The site on this DUF3179 domain-containing protein posed a mixed chemical problem: aromatic and aliphatic side chains lay among acidic ones, on strands bordered by loops and short helices. A partner had to cover the nonpolar surface without leaving the polar groups stripped of water and unpaired.

The target sequence, possibly a single domain of the protein, was: MYAESLSSPLQGRVVYREGDLAFDFEPSDLADLRRRRFEVGTLVAETLSVEVGLPQGIILYAWGYSPWQAWLTVPGAPVDVVDGVVMIDPEGIVPGVGFSLQKDESDVWWTQYDPESGWCNVTNGRRDAVATRVATDTVIGTDETGITSVWLRPTFLP

The starting design was a 93-residue minibinder: MKKKHSKKILREVILELKEAYGIPDEIYQKMLDALEEAKDERLDDPDKVIFKKLKENENTGSVQLAIVFEKDGEHYFATYDRIKGWQVKKLSR

A model of the two together, with the target as the first chain:
């Protein structure tokens, strides 16, 4: 997996619906979204879904269940962020079947939240070597082994 | 007093979700099989089911389910993943 700098991030809005215990991404440019995928695959980071445009392997955005009651309060925000596209190897990603980012039992993922910065970070604890803004308020951390974090800065809704 | 590893309540919830959202039989059976094989005792019969829902991403068609339940004074969140099976998280509130 790797990141590269291309055009602007996918435009939209990240919301967190407290009553649903879930993130949503509301795209504002559906034509851009359609250009990034023919089909959709899904990666899973902890409980969060990360949508992937197929066949290209382009990371689109994140959504899905993330119970706020399980978030750990930890200061932090993504650093040295560049706009771009994160491309992953689409091999083994089947539409309709989540592909877990957790490699084995020791590769534990969890969610951190910094109320000062407003950033959530779904992480396996490895340092982000590259931080790529792939969509509005959405940053994907990567290193030489793959995705290390999914950063979301939501508008909180009831 | 009987202490058993009953899955009856969550089997009923999974059936309700199947019927409400049209979950294919193959996937439904995999969810049940994974529940029966789960080692996590938090998936044994809860005291109360608080929340059960399947969420669909309207832009991609992807789906995700959640069950929130109370067991022994604690709250838990459970979801199903085809690779990892049932995942359970304790909620602090």
């Amino acid at each position: 997996m790797y990141a590269e700098s291309l055009s602007s991030p996918l435009q939209g809005r990240v919301v967190y619906r407290e009553g649903d215990l879930a993130f949503d991404f509301e795209p504002s440019d559906l034509a851009d979204l359609r250009r990034r995928r023919f089909e959709v695959g899904t990666l899973v980071a902890e409980t969060l879904s990360v949508e992937v445009g197929l066949p290209q392997g382009i990371i689109l955005y994140a959504w899905g269940y993330s119970p706020w009651q399980a978030w750990l309060t930890v200061p932090g925000a993504p650093v040295d962020v560049v706009d771009g596209v994160v491309m992953i190897d689409p091999e083994g990603i089947v539409p309709g079947v989540g592909f877990s980012l957790q490699k084995d039992e020791s590769d534990v993922w969890w969610t951190q939240y910094d109320p000062e910065s407003g950033w959530c970070n779904v992480t396996n604890g490895r340092r982000d070597a590259v931080a790529t803004r792939v969509a509005t308020d959405t940053v994907i951390g990567t290193d030489e082994t793959g995705i290390t974090s999914v950063w979301l800065r939501p508008t909180f809704l009831p | 007093m009987k202490k058993k590893h009953s899955k009856k309540i969550l089997r009923e919830v999974i059936l309700e979700l199947k019927e409400a959202y049209g979950i294919p039989d193959e996937i439904y059976q995999k969810m049940l099989d994974a529940l029966e094989e789960a080692k996590d005792e938090r998936l044994d019969d809860p005291d109360k089911v608080i929340f059960k829902k399947l969420k669909e991403n309207e832009n991609t068609g992807s789906v995700q389910l959640a069950i929130v339940f109370e067991k022994d004074g604690e709250h838990y969140f459970a979801t199903y993943d085809r690779i990892k099976g049932w995942q359970v998280k304790k909620l602090s509130r």

All structures, and every verdict of stronger, weaker or unchanged binding, came from computation rather than measurement. Each step applied mutations to the binder's baseline, meaning the best design up to that point.

## Step 1: A66L, I83L and K89L

Together, A66L, I83L and K89L were predicted to weaken binding greatly, and were discarded. In the baseline, A66 on strand 2 had rested against target Y65, loop residue I83 had grazed target V97 and G98, and K89 on strand 4 had formed a salt bridge with target E46. The variant could not be placed reliably on the target. Crowding at position 66 and loss of the charge pair were both plausible causes.

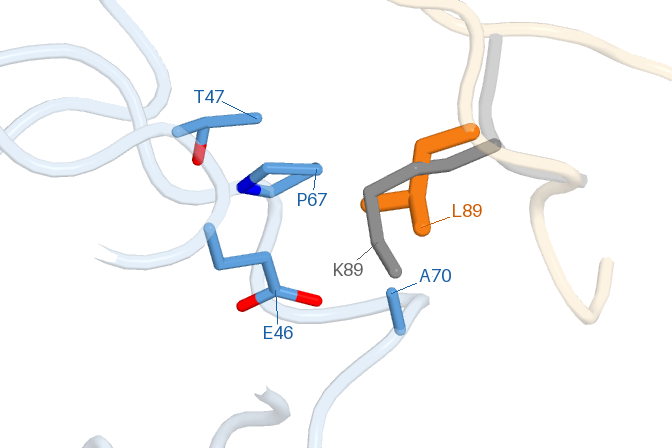
K89L near target E46, T47, P67 and A70, with the old side chain gray, the new one orange and target residues blue. Each close-up shows one of several predicted models, with close polar atoms joined by dashes; a bond that most other predictions lack is treated as absent in the text.

## Step 2: T60S

The loop mutation T60S was predicted to strengthen binding and entered the baseline. Serine kept threonine's hydrogen bond to target E51 and its contact with target V40, but no longer packed against E51. Elsewhere, binder Q64 met target W63 and binder I83 met target F99. Shedding a methyl group while keeping the hydroxyl may have let the binder settle more comfortably.

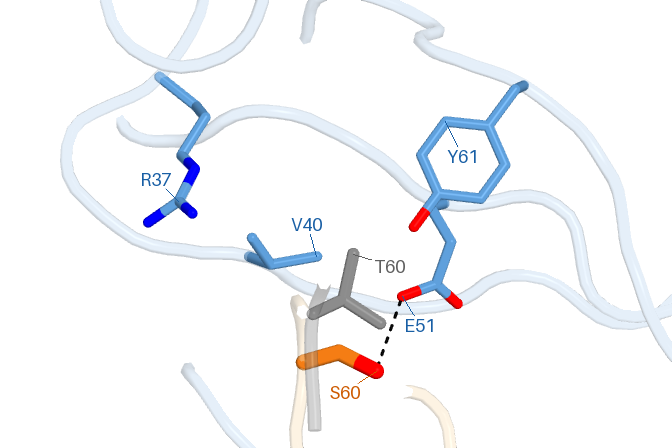
T60S beside target R37, V40, E51 and Y61.

## Step 3: F77Y

On strand 3, F77Y weakened predicted binding and was not kept. Phenylalanine had lain against target L21, Y65 and P67, whereas tyrosine touched T47 and Y65. Binder S62, I83 and K84 also lost packing, although new contacts appeared elsewhere. A hydroxyl is costly to bury without a partner, and it may have displaced the ring from a nonpolar patch.

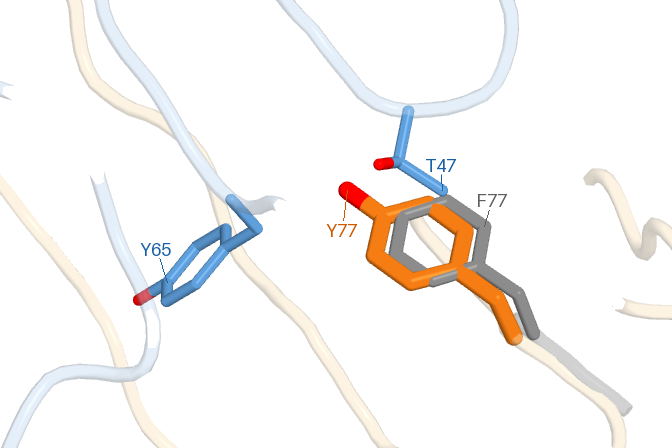
F77Y with target T47 and Y65, the old binder laid onto the new pose.

## Step 4: F51M, K55Q and S92N

Combining F51M, K55Q and S92N was predicted to weaken binding, so the baseline stood. On strand 1, methionine gave up the ring's packing against target D20 and Y65. Glutamine stayed against target W63 and Y65 but lacked lysine's salt bridge to D24. Loop residue 92 still hydrogen-bonded to the backbone of target Q69. The strand 1 losses seemed the likelier causes, though neither was tested alone.

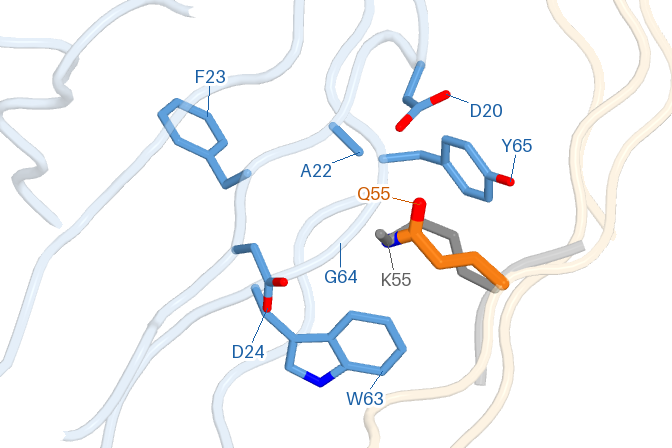
K55Q among target D20, A22, D24, W63 and Y65.

## Step 5: I83T and K89Y

Modelled binding weakened with I83T and K89Y, and both were dropped. Isoleucine had nestled among target T42, V44, G98, F99 and S100, a surface that the smaller, more polar threonine hardly reached. Tyrosine spread over target E46, T47, P67 and A70 but sacrificed the salt bridge to E46. Either loss could have outweighed the added aromatic contact.

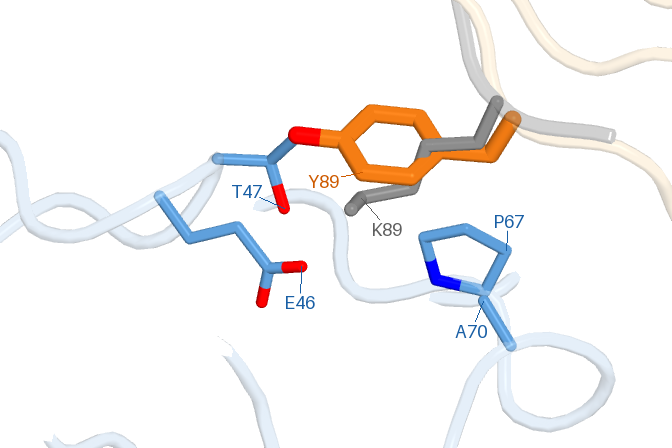
K89Y beside target E46, T47, P67 and A70.

## Step 6: N57D, L65F and K84I

The set N57D, L65F and K84I was predicted to weaken binding sharply and was rejected. On strand 1, aspartate preserved asparagine's hydrogen bond to target Y61 but put negative charge near target D24 and E51, suggesting repulsion. Isoleucine at loop position 84 lost lysine's hydrogen bond to target Q102 and its contact with V44. Binder position 65 scarcely met the target in either form.

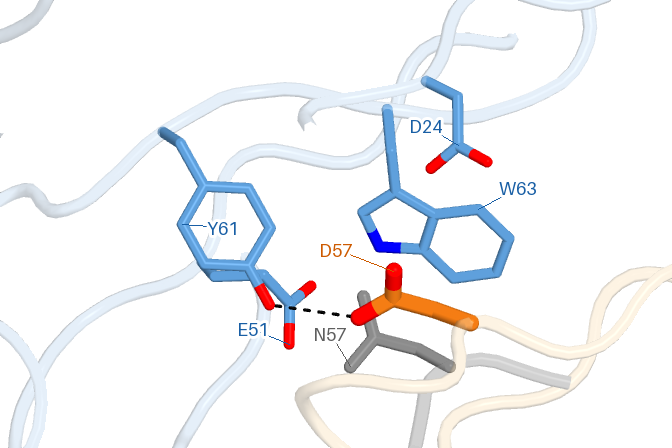
N57D among target D24, E51, Y61 and W63.

## Step 7: F77L

F77L alone brought a large drop in predicted binding, and phenylalanine stayed. Leucine touched only target T47, abandoning L21, Y65 and P67, while binder Q64 lost its hydrogen bond to the T47 backbone. Taken with step 3, this suggested that the patch suited a flat, wholly nonpolar ring, and that neither hydrophobicity nor aromaticity was enough by itself.

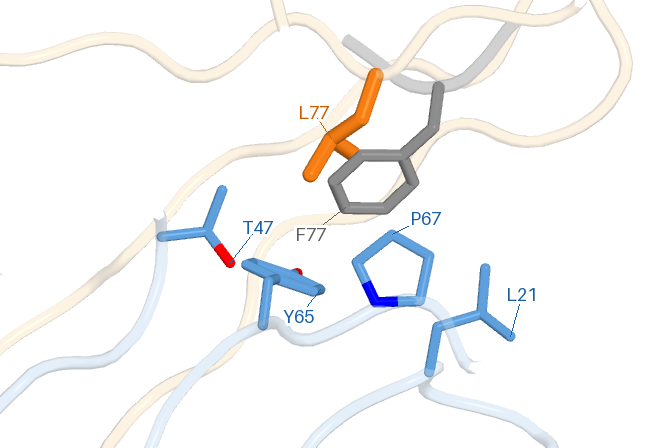
F77L near target L21, T47, Y65 and P67.

## Step 8: L91S

In the binder's terminal loop, L91S was predicted to weaken binding greatly and was set aside. Leucine had packed against target P67 and Q69, whereas serine merely brushed A70. Binder K84 also lost its contacts with target S100 and Q102. A short polar side chain probably could not cover the proline's nonpolar ring and anchor this end of the binder.

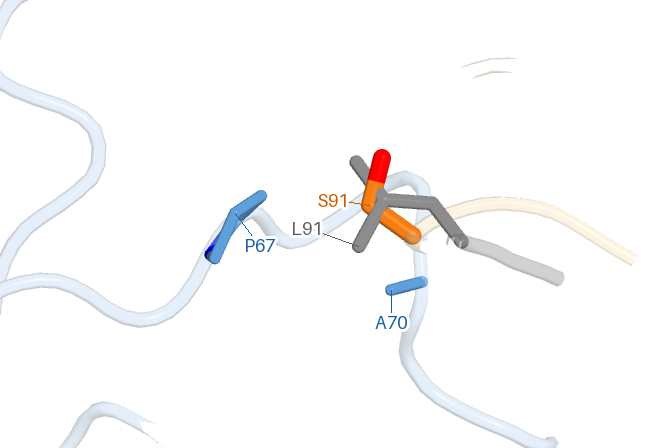
L91S with target P67 and A70, the old binder laid onto the new pose.

## Step 9: L91R

With L91R, computed binding was again much weaker, so leucine remained. Arginine made only glancing contact with target Q69 and did not pack against P67, and the hydrogen bond from binder K84 to target Q102 disappeared again. Since both a short polar residue and a long charged one fared poorly, leucine's compact nonpolar bulk seemed to be what mattered.

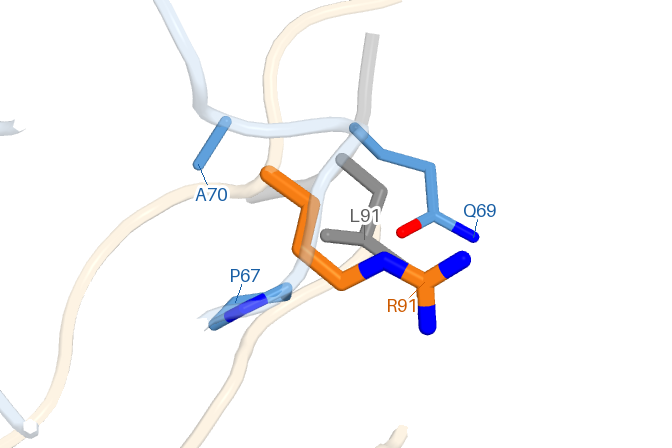
L91R beside target P67, Q69 and A70.

## Step 10: S92H

S92H left predicted binding essentially unchanged and was not adopted. Serine had hydrogen-bonded to the backbone of target Q69, and histidine did so through its own backbone. A bond between main chains needs no particular side chain, which probably explained the tolerance here, right beside the demanding binder L91.

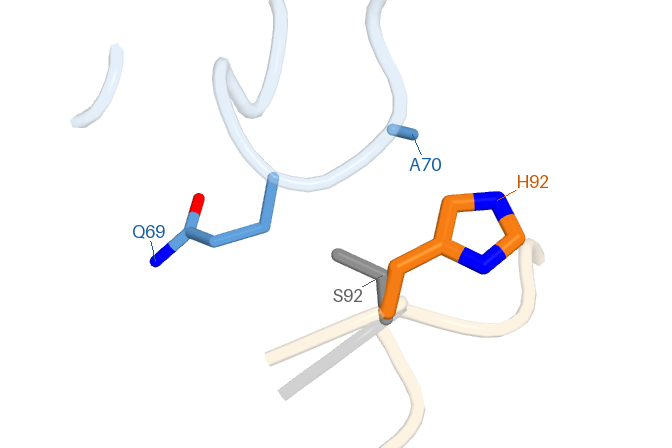
S92H near target Q69 and A70.

## Step 11: F51W

F51W was predicted to strengthen binding and was carried forward. Tryptophan stayed against target D20 and exchanged Y65 for L21. Binder K53 gained a hydrogen bond to the backbone of target G19, and binder Q64 switched a hydrogen bond from target T47 to S49. The broader ring may have covered this region better, though the benefit could also have come from those rearrangements.

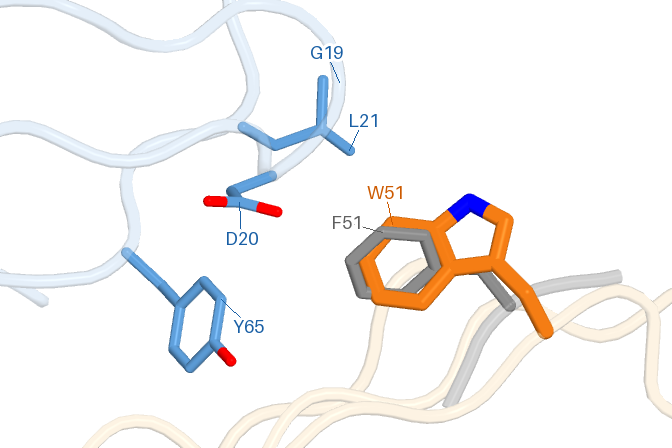
F51W among target G19, D20, L21 and Y65.

## Step 12: Q64L

Predicted binding weakened with Q64L on strand 2, and the baseline kept glutamine. Its amide had hydrogen-bonded to target S49 and the backbone of Y65. Leucine packed against target W63, G64 and Y65 but could supply neither bond. It probably covered polar groups without satisfying them, a common hazard of making an interface more hydrophobic.

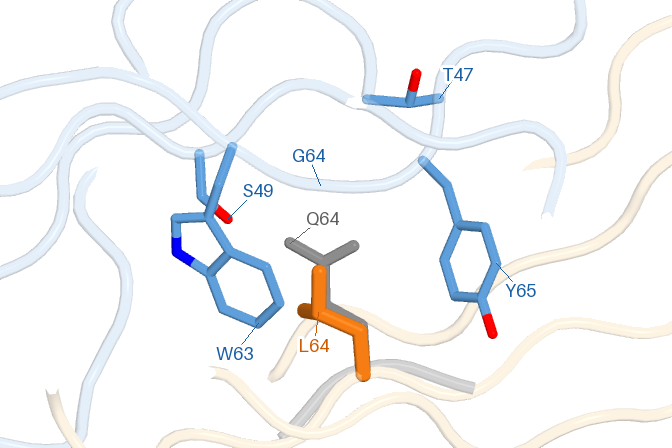
Q64L among target T47, S49, W63, G64 and Y65.

## Step 13: N57I, A66L and S92Y

The combination of N57I, A66L and S92Y was predicted to weaken binding severely and went no further. No dependable bound arrangement emerged, so new contacts could not explain the result. Isoleucine lacked the amide with which N57 had bonded to target Y61, and leucine again added bulk where A66 had met target Y65. The parallel with step 1 cast suspicion on A66L without isolating it.

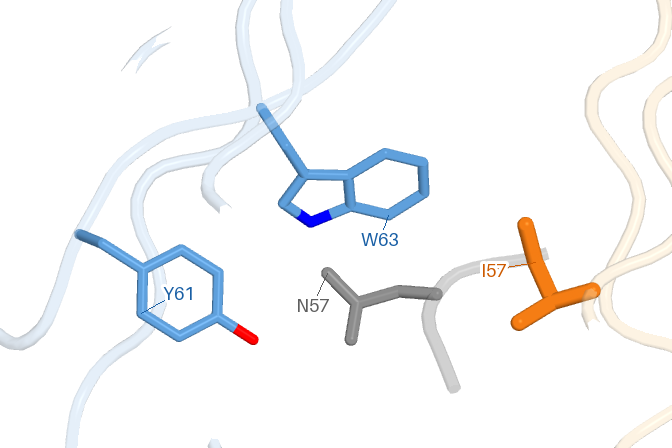
N57I with target Y61 and W63, the variant laid onto the earlier design's pose.

## Step 14: L54F and T79L

Paired, L54F and T79L strengthened predicted binding, and both joined the baseline. On strand 1, position 54 went from skimming target Y65 to forming a backbone hydrogen bond with it. On strand 3, leucine kept threonine's contact with target T47 and also reached Y65. Binder W51 and K53 closed onto that same tyrosine. Enclosing it more fully plausibly outweighed the contacts lost elsewhere, but the credit could not be divided.

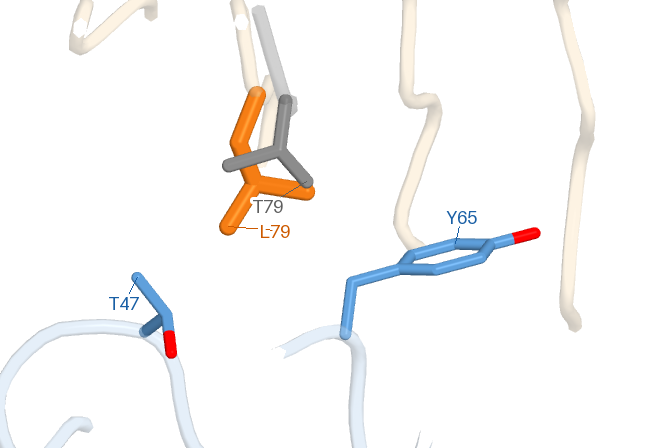
T79L beside target T47 and Y65.

## Step 15: W51F, N59L and S62A

W51F, N59L and S62A were together predicted to strengthen binding, giving a new baseline. The restored phenylalanine touched target D20, L21 and Y65, just as tryptophan had. Loop residue 59 traded hydrogen bonds to target R37 and Y61 for packing against L33, V40 and Y61. On strand 2, alanine kept serine's contact with target T42 and added G96, while binder S60 gained a hydrogen bond to T42. This step alone could not show which mutation helped.

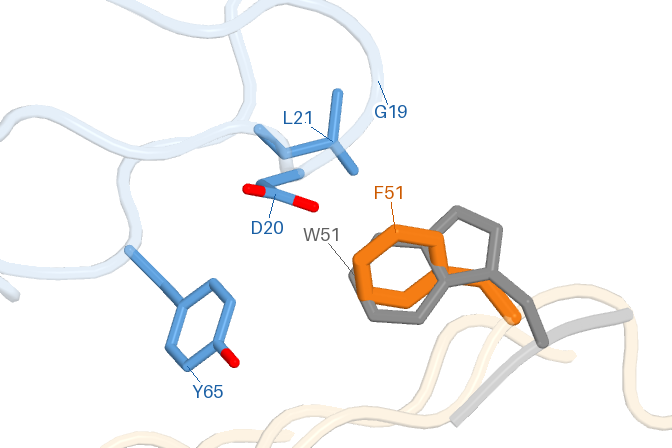
W51F among target G19, D20, L21 and Y65.

## Step 16: F54Y, A66K and F77L

Computed binding fell steeply with F54Y, A66K and F77L, and none was retained. All three original residues had engaged target Y65, and the variant had no trustworthy placement. F77L had already been unfavorable alone, and a long, charged lysine probably fitted poorly in alanine's space. The contribution of F54Y remained unknown.

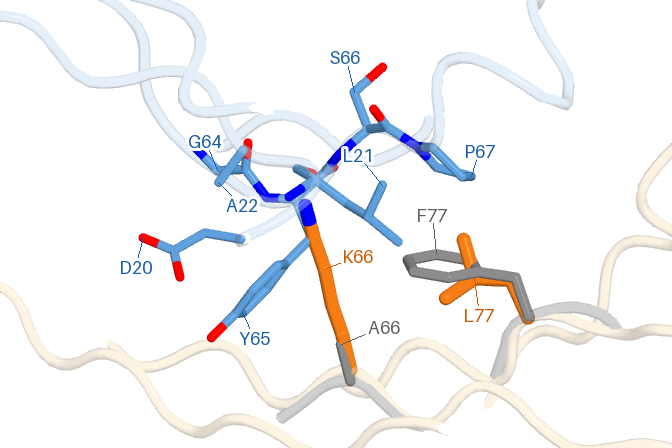
A66K and F77L near target L21, Y65 and P67, the variant laid onto the earlier design's pose.

## Step 17: L59N

The reversion L59N made no appreciable difference to predicted binding, so the baseline kept leucine. Asparagine recovered its hydrogen bonds to target R37 and Y61 in place of leucine's packing against L33, V40 and Y61. The two arrangements appeared about equivalent, suggesting that the gain in step 15 owed more to S62A, W51F or both.

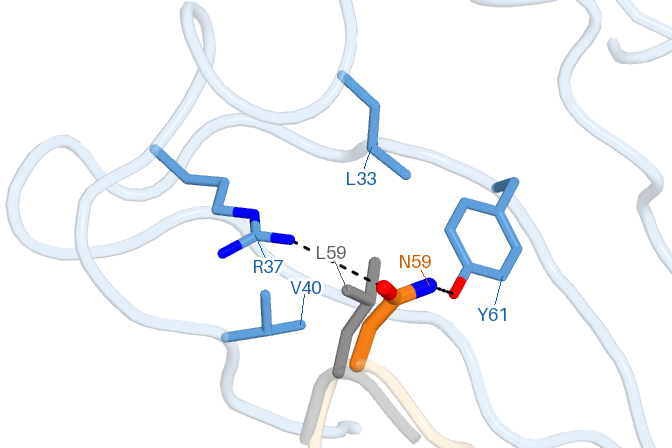
L59N among target L33, R37, V40 and Y61.

## Step 18: L59F, Q64G and L79A

Introducing L59F, Q64G and L79A was predicted to weaken binding greatly, and the baseline held. Phenylalanine kept contact with target L33 but left V40 and Y61 for P27 and L30. Glycine erased glutamine's hydrogen bonds to target T47, S49 and Y65, and alanine surrendered leucine's packing against T47 and Y65. Binder F51 and F54 also lost contacts with that tyrosine. Hollowing out the center of the interface was a likely cause, although the mutations were not separated.

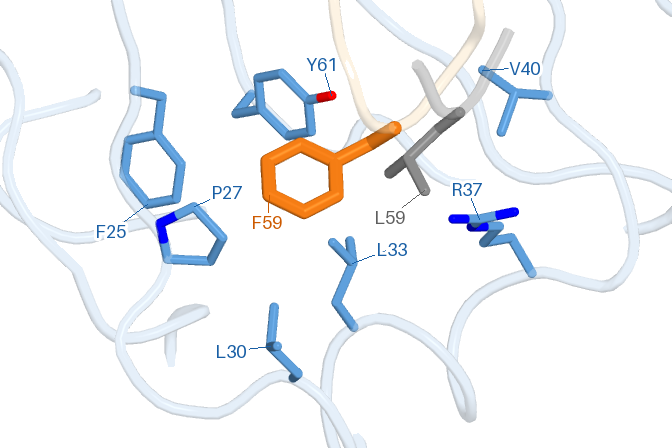
L59F near target P27, L30, L33, V40 and Y61.

## What the predictions favored

The best design was the one from step 15, predicted to bind far more strongly than the start. It carried L54F, N59L, T60S, S62A and T79L, with position 51 back at phenylalanine.

Its sequence was: MKKKHSKKILREVILELKEAYGIPDEIYQKMLDALEEAKDERLDDPDKVIFKKFKENELSGAVQLAIVFEKDGEHYFALYDRIKGWQVKKLSR

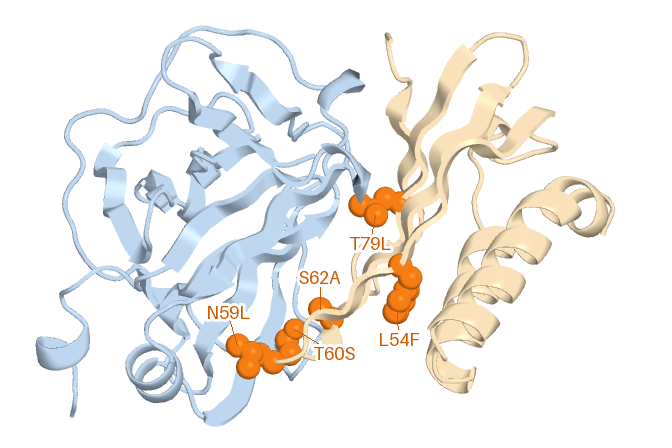
The whole final complex, with the target pale blue, the binder pale orange and side chains that differ from the start as orange spheres.

Above all, the predictions favored surrounding target Y65. The binder did so with an aromatic ring at 51, alanine at 66, phenylalanine at 77, and the jointly introduced F54 and L79. Farther out, the preferred designs had leucine at 91 against target P67 and, on less direct evidence, isoleucine at 83 against the target loop from V97 to S100.

Polar groups were favored where the target offered them partners: glutamine at binder position 64 for target S49 and the nearby backbone, and serine at 60 for target E51. Binder K55, N57, K84 and K89 paired with target D24, Y61, Q102 and E46 respectively, although their value was inferred only from combined mutations. Binder position 59 accepted leucine or asparagine, 92 accepted serine or histidine, and a small alanine sat well at 62.

The predictions argued against tyrosine or leucine at binder position 77, polar or charged residues at 91, and removing the amide at 64. More tentatively, they discouraged enlarging binder A66, giving up the lysine salt bridges, or placing negative charge beside target D24 and E51.